The target was a YkgJ family cysteine cluster protein from Desulfuromonadales: MVNTSALDAIALRYRHLLETVDAWFAQCKMQVGDRIRCGEGCSACCRGLFDITLLDAYLLQQGYSRLPAGRRRQIAGRARRQLQALQQQWADFQPPYLLNNLPDHLWTDMPEDDPTPCPFLDENGACLVYSWRPLICRQHGLPNIDLSGTVFSELYCSLNFVGENPFECPELRWDFRGHFVKEMALFGAFTTELFGTPVNEADTFIPAVLFIDFHSFPGDADV

The starting design was a 63-residue minibinder: GATMEELIRIARFLYEHGFAEEFSDDDEDIRRKIERMTDEEIEELLVLYRAVRVLSGPPLRFR

Structure prediction before any mutation:
């Protein structure tokens, strides 16, 4: 039996951790100004297929559940269609929708020009659950450079630092290593509640998030 | 804690993706290097792996 109160407590601590990512991003914008175009209302990077952790998925469900019924139906409809398209390609992508059950190369080799909008966007391209975004959605617009100089991700939005090299900008550095130490601890606690033991990797796709039943989660799912 | 087999898989993954040049594609070489690592160095390897896996996403090219 999944302990809903424990899941909610972990998710709250994770929300607070994610607020530090938002603070980092806001500080970057303050320091470098218009060289960063990213902000609420911009959805250029909200296209294609994102894999996210089950903890991110849980948070995203919380944001969804707080929306008006009409918005929830619109999002669910778009998400269902996208999920069905995925299942036509990958018939084994079934509840509880874990990527752990797919070969890595099938989902890591996604086409780079997929224009499919995220199911959580409104008609104007604004994210309906902005405050509840997965980690990747909060940082994807900038390269991920630790304080040590280690580059965790070279990808960044081409609308940012136009004509410039962001890797030469020390203002973008942040204690990402320290962040992931904390994220790993929360994820371990979260998966212990779902599986009875900490699990290192349990990921899904954004279109599947609404269809995962965290409260009746199959704790013996193959991870 | 991660098993030796898990650590070898992680080190090989990181090496193959350009993140851990101190390793190689030879599992026995990887094992020997891991056996000489401190617990702190192993934790750093695991954190790097987590960051690389969590931060993977679609390319960000727009016009």
């Amino acid at each position: 039996m999944v302990n809903t109160s424990a899941l909610d407590a972990i998710a709250l601590r994770y929300r607070h951790l994610l607020e530090t990512v938002d603070a980092w991003f806001a500080q970057c914008k303050m320091q470098v100004g218009d060289r960063i175009r990213c902000g609420e209302g911009c959805s250029a990077c909200c296209r294609g297929l994102f894999d996210i952790t089950l903890l991110d998925a849980y948070l995203l469900q919380q944001g969804y559940s707080r929306l008006p019924a009409g918005r929830r139906r619109q999002i669910a409809g778009r998400a269902r269609r996208q999920l069905q398209a995925l299942q036509q390609q990958w018939a084994d992508f079934q509840p509880p929708y874990l990527l752990n059950n797919l070969p890595d190369h099938l989902w890591t080799d996604m086409p780079e020009d997929d224009p499919t909008p995220c199911p959580f966007l409104d008609e104007n391209g604004a994210c309906l659950v902005y405050s509840w975004r997965p980690l990747i959605c909060r940082q994807h617009g900038l390269p991920n450079i630790d304080l040590s100089g280690t580059v965790f991700s070279e990808l960044y939005c081409s609308l940012n630092f136009v004509g410039e090299n962001p890797f030469e900008c020390p203002e973008l550095r942040w204690d990402f290593r320290g962040h992931f130490v904390k994220e790993m601890a929360l994820f371990g606690a979260f998966t212990t509640e779902l599986f009875g033991t900490p699990v290192n990797e349990a990921d899904t796709f954004i279109p599947a998030v609404l269809f995962i039943d965290f409260h009746s989660f199959p704790g013996d799912a193959d991870v | 804690g991660a098993t030796m087999e898990e650590l070898i898989r992680i080190a090989r993954f990181l090496y193959e993706h350009g993140f851990a040049e101190e390793f190689s594609d030879d599992d026995e070489d990887i094992r020997r290097k891991i056996e000489r690592m401190t617990d702190e160095e192993i934790e750093e390897l695991l954190v790097l792996y987590r960051a690389v896996r969590v931060l993977s996403g679609p390319p960000l090219r727009f016009r």

At the site, the binder's helix 3 laid Leu48, Ala51, Val54 and Leu55 against a largely hydrophobic patch around target Phe152 and Phe180. Nearby, binder Arg50 and Arg53 formed salt bridges with target Glu183 and Glu201, respectively, while the binder's C-terminal tail reached toward target Cys45 and Cys157. All structures and outcomes here were computed, and none was checked by experiment.

Under Pro58Arg, predicted binding was essentially unaffected, so the starting design remained the current lead. The proline had rested on target Gly48, Leu49 and Phe50, with a backbone hydrogen bond to His140. Arginine only brushed the surface, and the tail lost contacts as the pose shifted. New packing by binder Arg50 and Leu55 may have compensated.

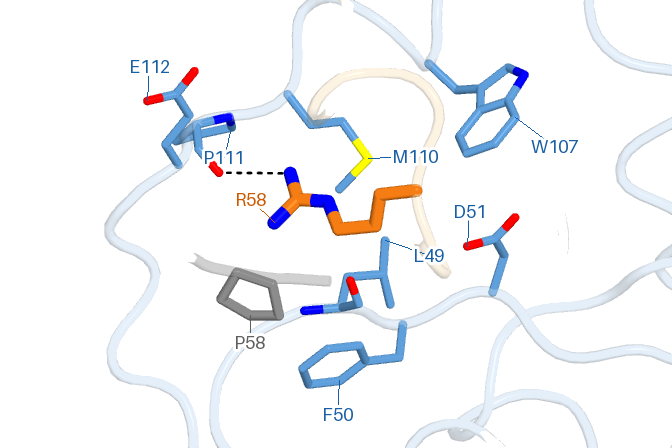
Pro58Arg near target Leu49, Asp51 and Trp107, with the old side chain gray, the new one orange and target residues blue. The close-ups each come from a single predicted structure, whose polar contacts are dashed; the text counts only contacts that most of the models share.

When Phe19Met and Arg50Glu were introduced, predicted binding declined sharply, and the mutant could not be placed reliably. Binder Phe19, in a loop, had only grazed the target, whereas Arg50 had paired with target Glu183, lain against Met184 and Phe187, and hydrogen-bonded to the Asn200 backbone. Putting a negative charge beside that glutamate was the likelier cause, though neither edit was tested alone.

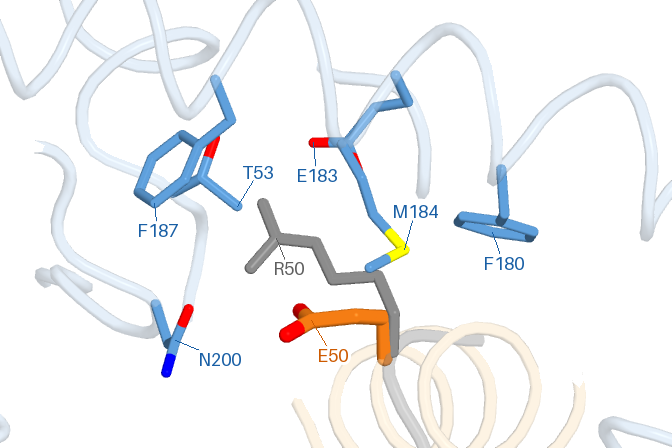
Arg50Glu laid onto the earlier pose, near target Glu183, Met184 and Phe187.

The Ala51Glu mutant was predicted to underperform the current lead by a wide margin. The alanine's methyl group had sat against target Phe152 and Phe180, and with glutamate no dependable pose emerged. A longer, charged side chain probably could neither fit nor stay hydrated between those rings.

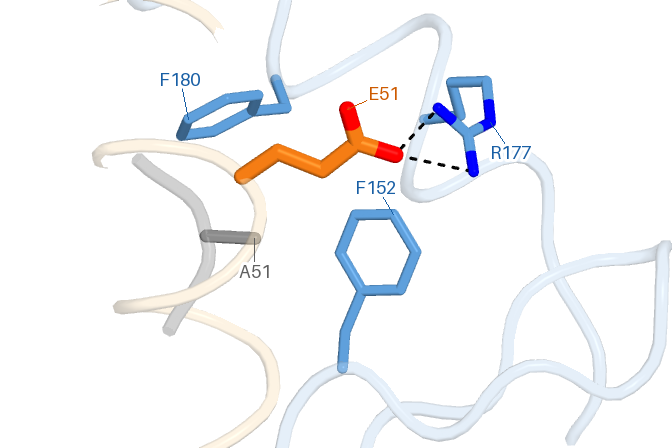
Ala51Glu with target Phe152, Arg177 and Phe180.

With Ser56Phe and Pro59Asn, the modelled complex seemed more loosely bound. At the end of helix 3, phenylalanine merely skimmed target Phe152 and Leu155, engaging little more than serine had. In the tail, asparagine gave up the proline's packing on target Glu112, and neighbouring contacts fell away as the pose moved. Either edit could have been responsible.

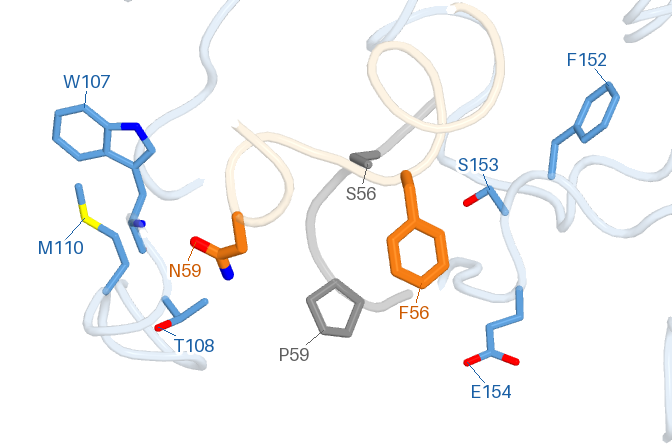
Ser56Phe and Pro59Asn with target Trp107, Met110 and Phe152.

Under Glu6His, computed binding was about the same. The histidine, on helix 1, settled against target Asn200, which glutamate had hardly reached. Binder Arg53 gained a salt bridge to target Asp51, while binder Pro58 lost its backbone hydrogen bond. These changes brought no net benefit, and the starting design stayed in place.

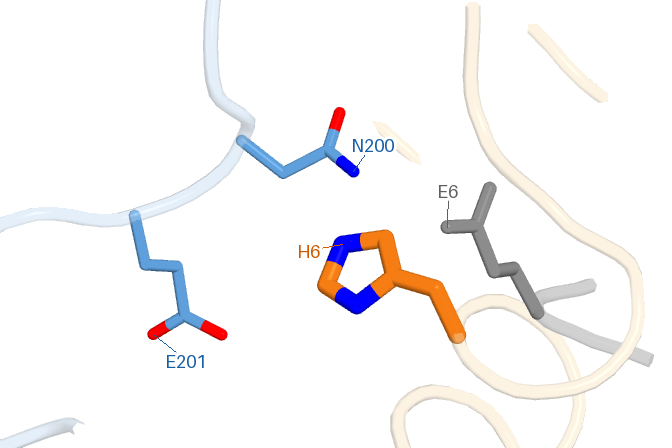
Glu6His beside target Asn200 and Glu201.

When Ala51Gly and Pro58Arg were introduced together, predicted binding improved, and this mutant became the current lead. Glycine kept little contact with target Phe152 and Phe180, but the pose shifted. Arg58 now lay against target Trp107 and hydrogen-bonded through its backbone to target Asp51. Binder Phe19, Val47 and Leu48 gained packing on target Val151, Phe180 and Thr150, respectively, although binder Arg9 lost its salt bridge to target Glu201. Since Pro58Arg alone had been neutral, the glycine mattered, by itself or in partnership with it. Removing a methyl group may have let the helix reseat.

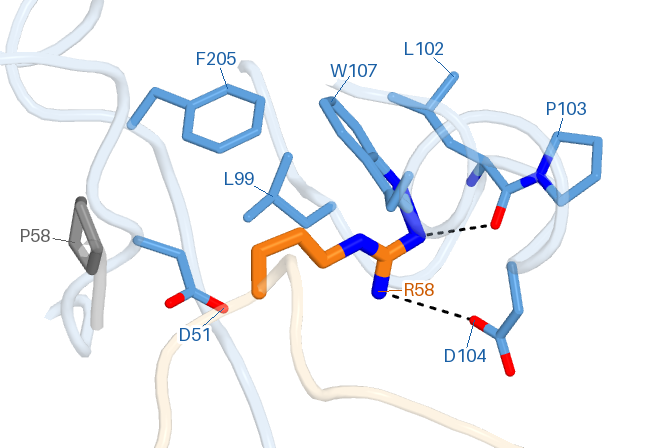
Pro58Arg with target Asp51, Trp107 and Phe205.

The Ser56Asn mutant was predicted to outperform the current lead, and the edit was carried forward. Serine had made no lasting contact, whereas asparagine hydrogen-bonded to the backbone of target Phe152 and to Ser153, against which it also packed. Its longer reach and its amide, which can both donate and accept hydrogen bonds, probably secured the helix end as the pose adjusted.

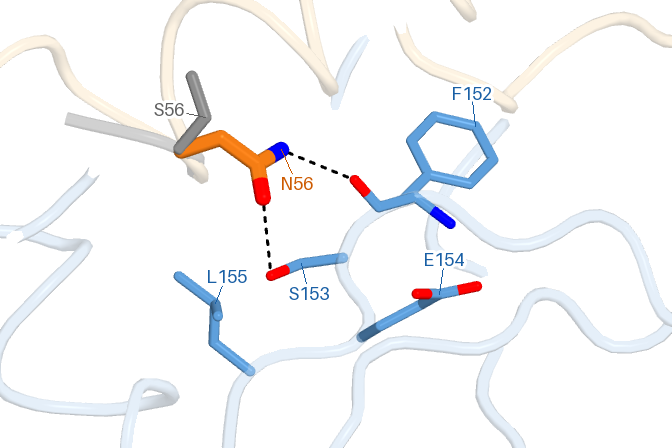
Ser56Asn with target Phe152, Ser153, Glu154 and Leu155.

With Phe62Tyr, the modelled complex seemed just as tightly bound, and the edit was not kept. The tail's phenylalanine had leaned on target Leu86, while tyrosine only grazed target Glu112. The leucine contact therefore appeared dispensable.

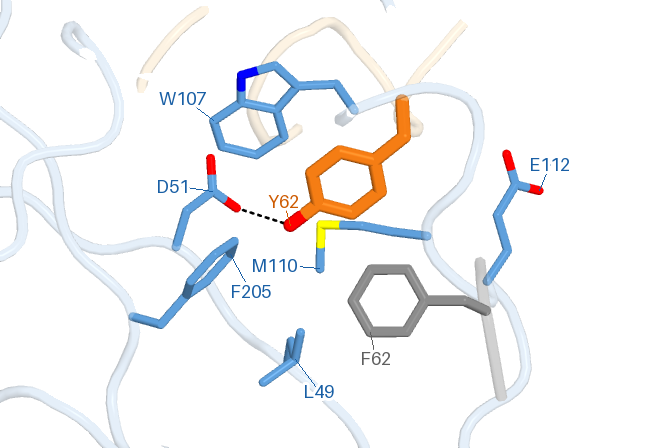
Phe62Tyr with target Trp107, Met110 and Glu112.

Under Val52Trp and Phe62Gln, predicted binding was far worse. Valine had packed against target Phe152, which the larger tryptophan scarcely met, and glutamine lost the contact with target Leu86. The pose moved, separating binder Val47 from target Phe180 and binder Leu48 from target Thr150. The bulky ring may have displaced helix 3, but the two edits were not separated.

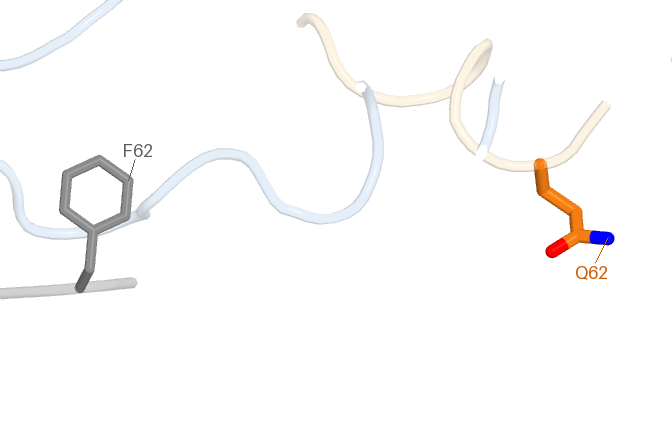
Phe62Gln, with no target residue close enough to be drawn.

When Leu46Arg was introduced, predicted binding held steady, leaving the current lead unchanged. Leucine had made only glancing contact with target Met184, and arginine did the same with Met184 and Asn200. This helix 3 position probably lay exposed enough to tolerate a charge.

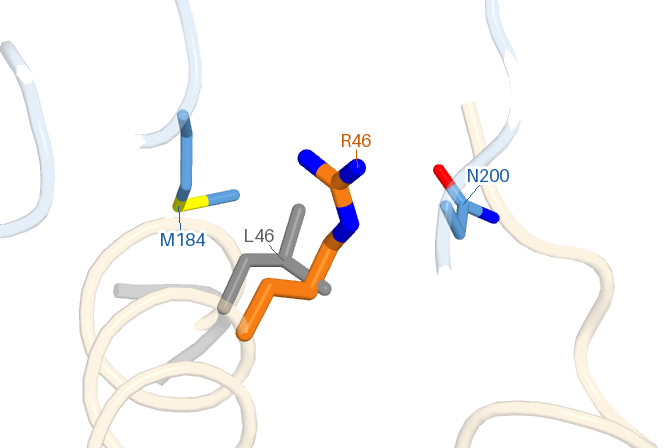
Leu46Arg near target Met184 and Asn200.

The mutant combining Leu46Arg and Leu48Tyr was predicted to perform like the current lead, and was set aside. Tyrosine preserved the leucine's packing on target Thr150 and Phe152 and added a hydrogen bond to the Val151 backbone, while arginine now rested on target Met184. Binder Phe19, Glu44 and Leu55 lost some packing, which may have cancelled those gains.

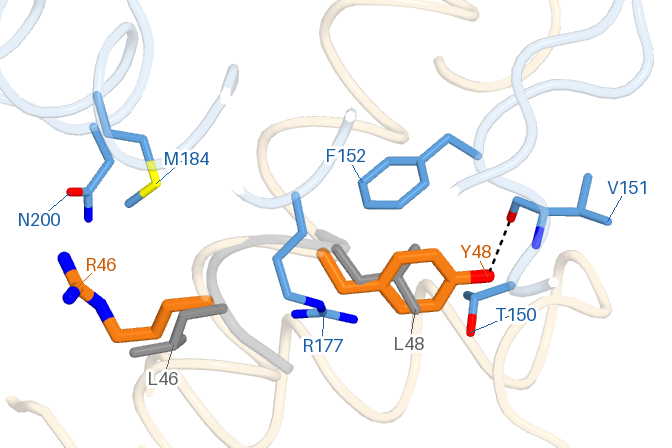
Leu46Arg and Leu48Tyr with target Thr150, Val151, Phe152 and Met184.

With Glu43Phe and Phe62Tyr, the modelled complex seemed as tightly bound as before, and neither edit was retained. Phenylalanine on helix 3 reached target Val181, where glutamate had had no stable partner, while the tail's new tyrosine left target Leu86. Extra hydrophobic contact at the rim brought no evident advantage in this pairing.

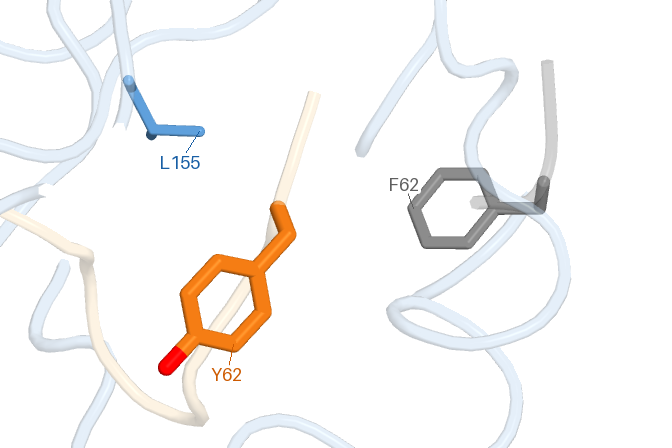
Phe62Tyr with target Leu155.

Under Leu55Tyr and Phe62Asn, computed binding was much worse. Leucine had nestled among target Leu135, Gln139, Asn144, Phe152, Ser153 and Phe180. Tyrosine met Ile136, Gln139 and Ser153 but lost the aromatic partners, and the tail's asparagine let go of target Leu86. Binder Val47 also came away from target Phe180 and Met184. Tyrosine may have been too large for the pocket, although the tail edit could have contributed.

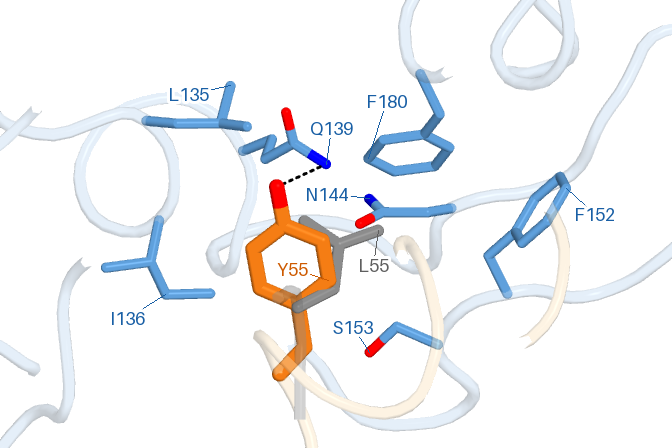
Leu55Tyr among target Leu135, Ile136, Gln139, Phe152 and Phe180.

When Leu55Val and Asn56Asp were introduced, predicted binding fell steeply. The shorter valine no longer reached target Leu135, Phe152 or Phe180. Aspartate, whose charged side chain cannot donate hydrogen bonds, lost the asparagine's links to target Phe152 and Ser153. An underfilled pocket and a loosened helix end were both plausible causes.

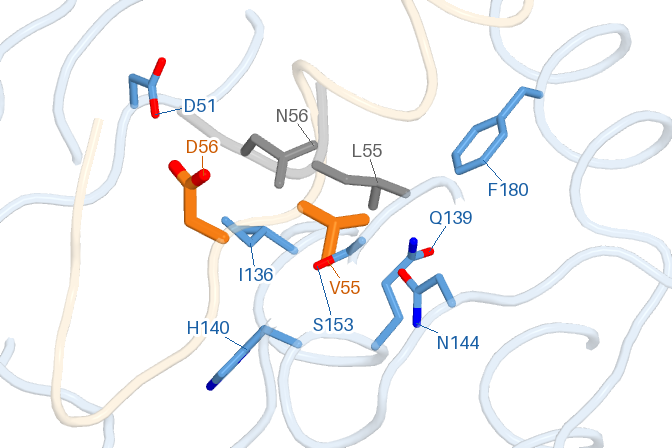
Leu55Val and Asn56Asp with target Ile136, Gln139, Asn144 and Ser153.

The Val47Asp mutant was predicted to underperform the current lead severely, and it yielded no trustworthy pose. Valine had been tucked against target Arg177, Phe180, Val181 and Met184. Burying a carboxylate on this mostly nonpolar surface probably cost more than the nearby arginine could repay.

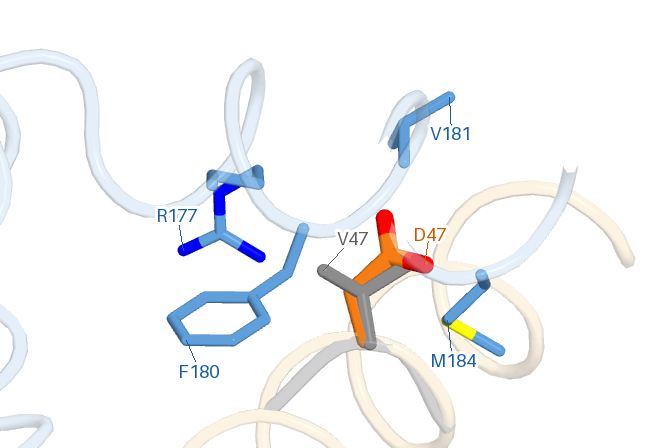
Val47Asp laid onto the earlier pose, with target Arg177, Phe180, Val181 and Met184.

With Asn56Phe and Leu60Tyr, the modelled complex seemed far more loosely bound. Neither new ring found a steady partner, and helix 3 lost packing on target Arg177 and Phe180. Binder Leu60 had only brushed the target, so losing the asparagine's hydrogen bonds was the more likely explanation, though it was not isolated.

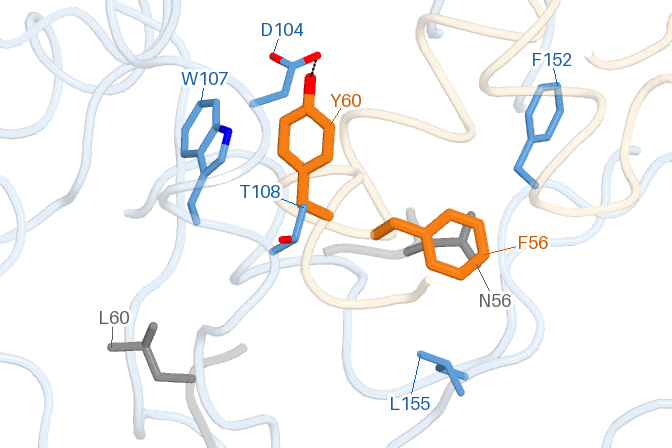
Asn56Phe and Leu60Tyr with target Trp107, Thr108, Phe152 and Leu155.

Under Glu44Gln, predicted binding was about the same, and the edit was not adopted. Despite a shift in pose, glutamine lay against target Arg177 as glutamate had, suggesting that this helix 3 contact did not need a negative charge.

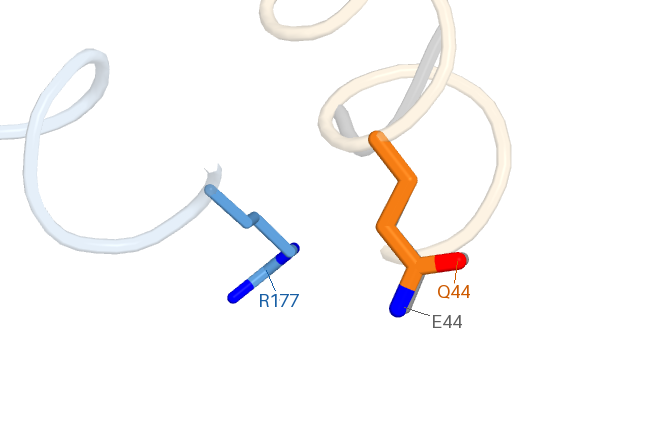
Glu44Gln beside target Arg177.

The best design overall carried Ala51Gly, Ser56Asn and Pro58Arg, had a confidently modelled interface, and was predicted to bind far better than the start: GATMEELIRIARFLYEHGFAEEFSDDDEDIRRKIERMTDEEIEELLVLYRGVRVLNGRPLRFR

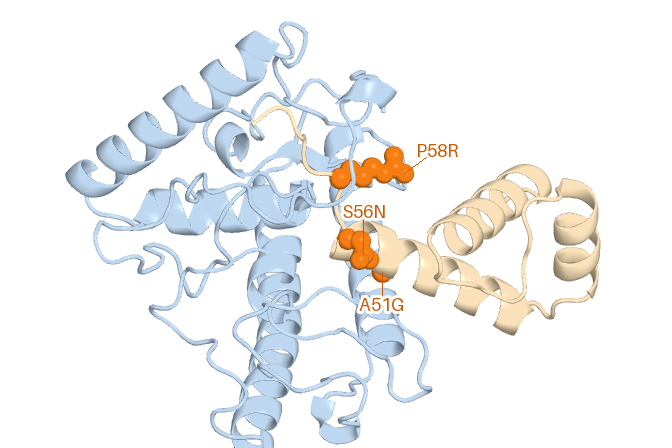
The final complex, with the target pale blue, the binder pale orange, and Ala51Gly, Ser56Asn and Pro58Arg marked by orange spheres.

For this target, the predictions favored a binder with helix 3 seated against target Phe152 and Phe180. On the binder, that meant a nonpolar residue such as valine at 47, a very small one at 51 (glycine, alongside Arg58 on target Trp107), and an asparagine at 56 to hydrogen-bond with target Phe152 and Ser153. Paired edits suggested, less firmly, keeping a pocket-filling leucine at 55, a modest side chain at 52, and an arginine at 50 facing target Glu183. Binder positions 6, 43, 44, 46 and 48 tolerated the substitutions tried, as 62 tolerated tyrosine, without predicted gain. The changes to avoid were negative charge at 47 or 51, and probably also charge reversal at 50, bulky rings at 52, 55 or 56, and trimming the leucine at 55 or removing the amide at 56.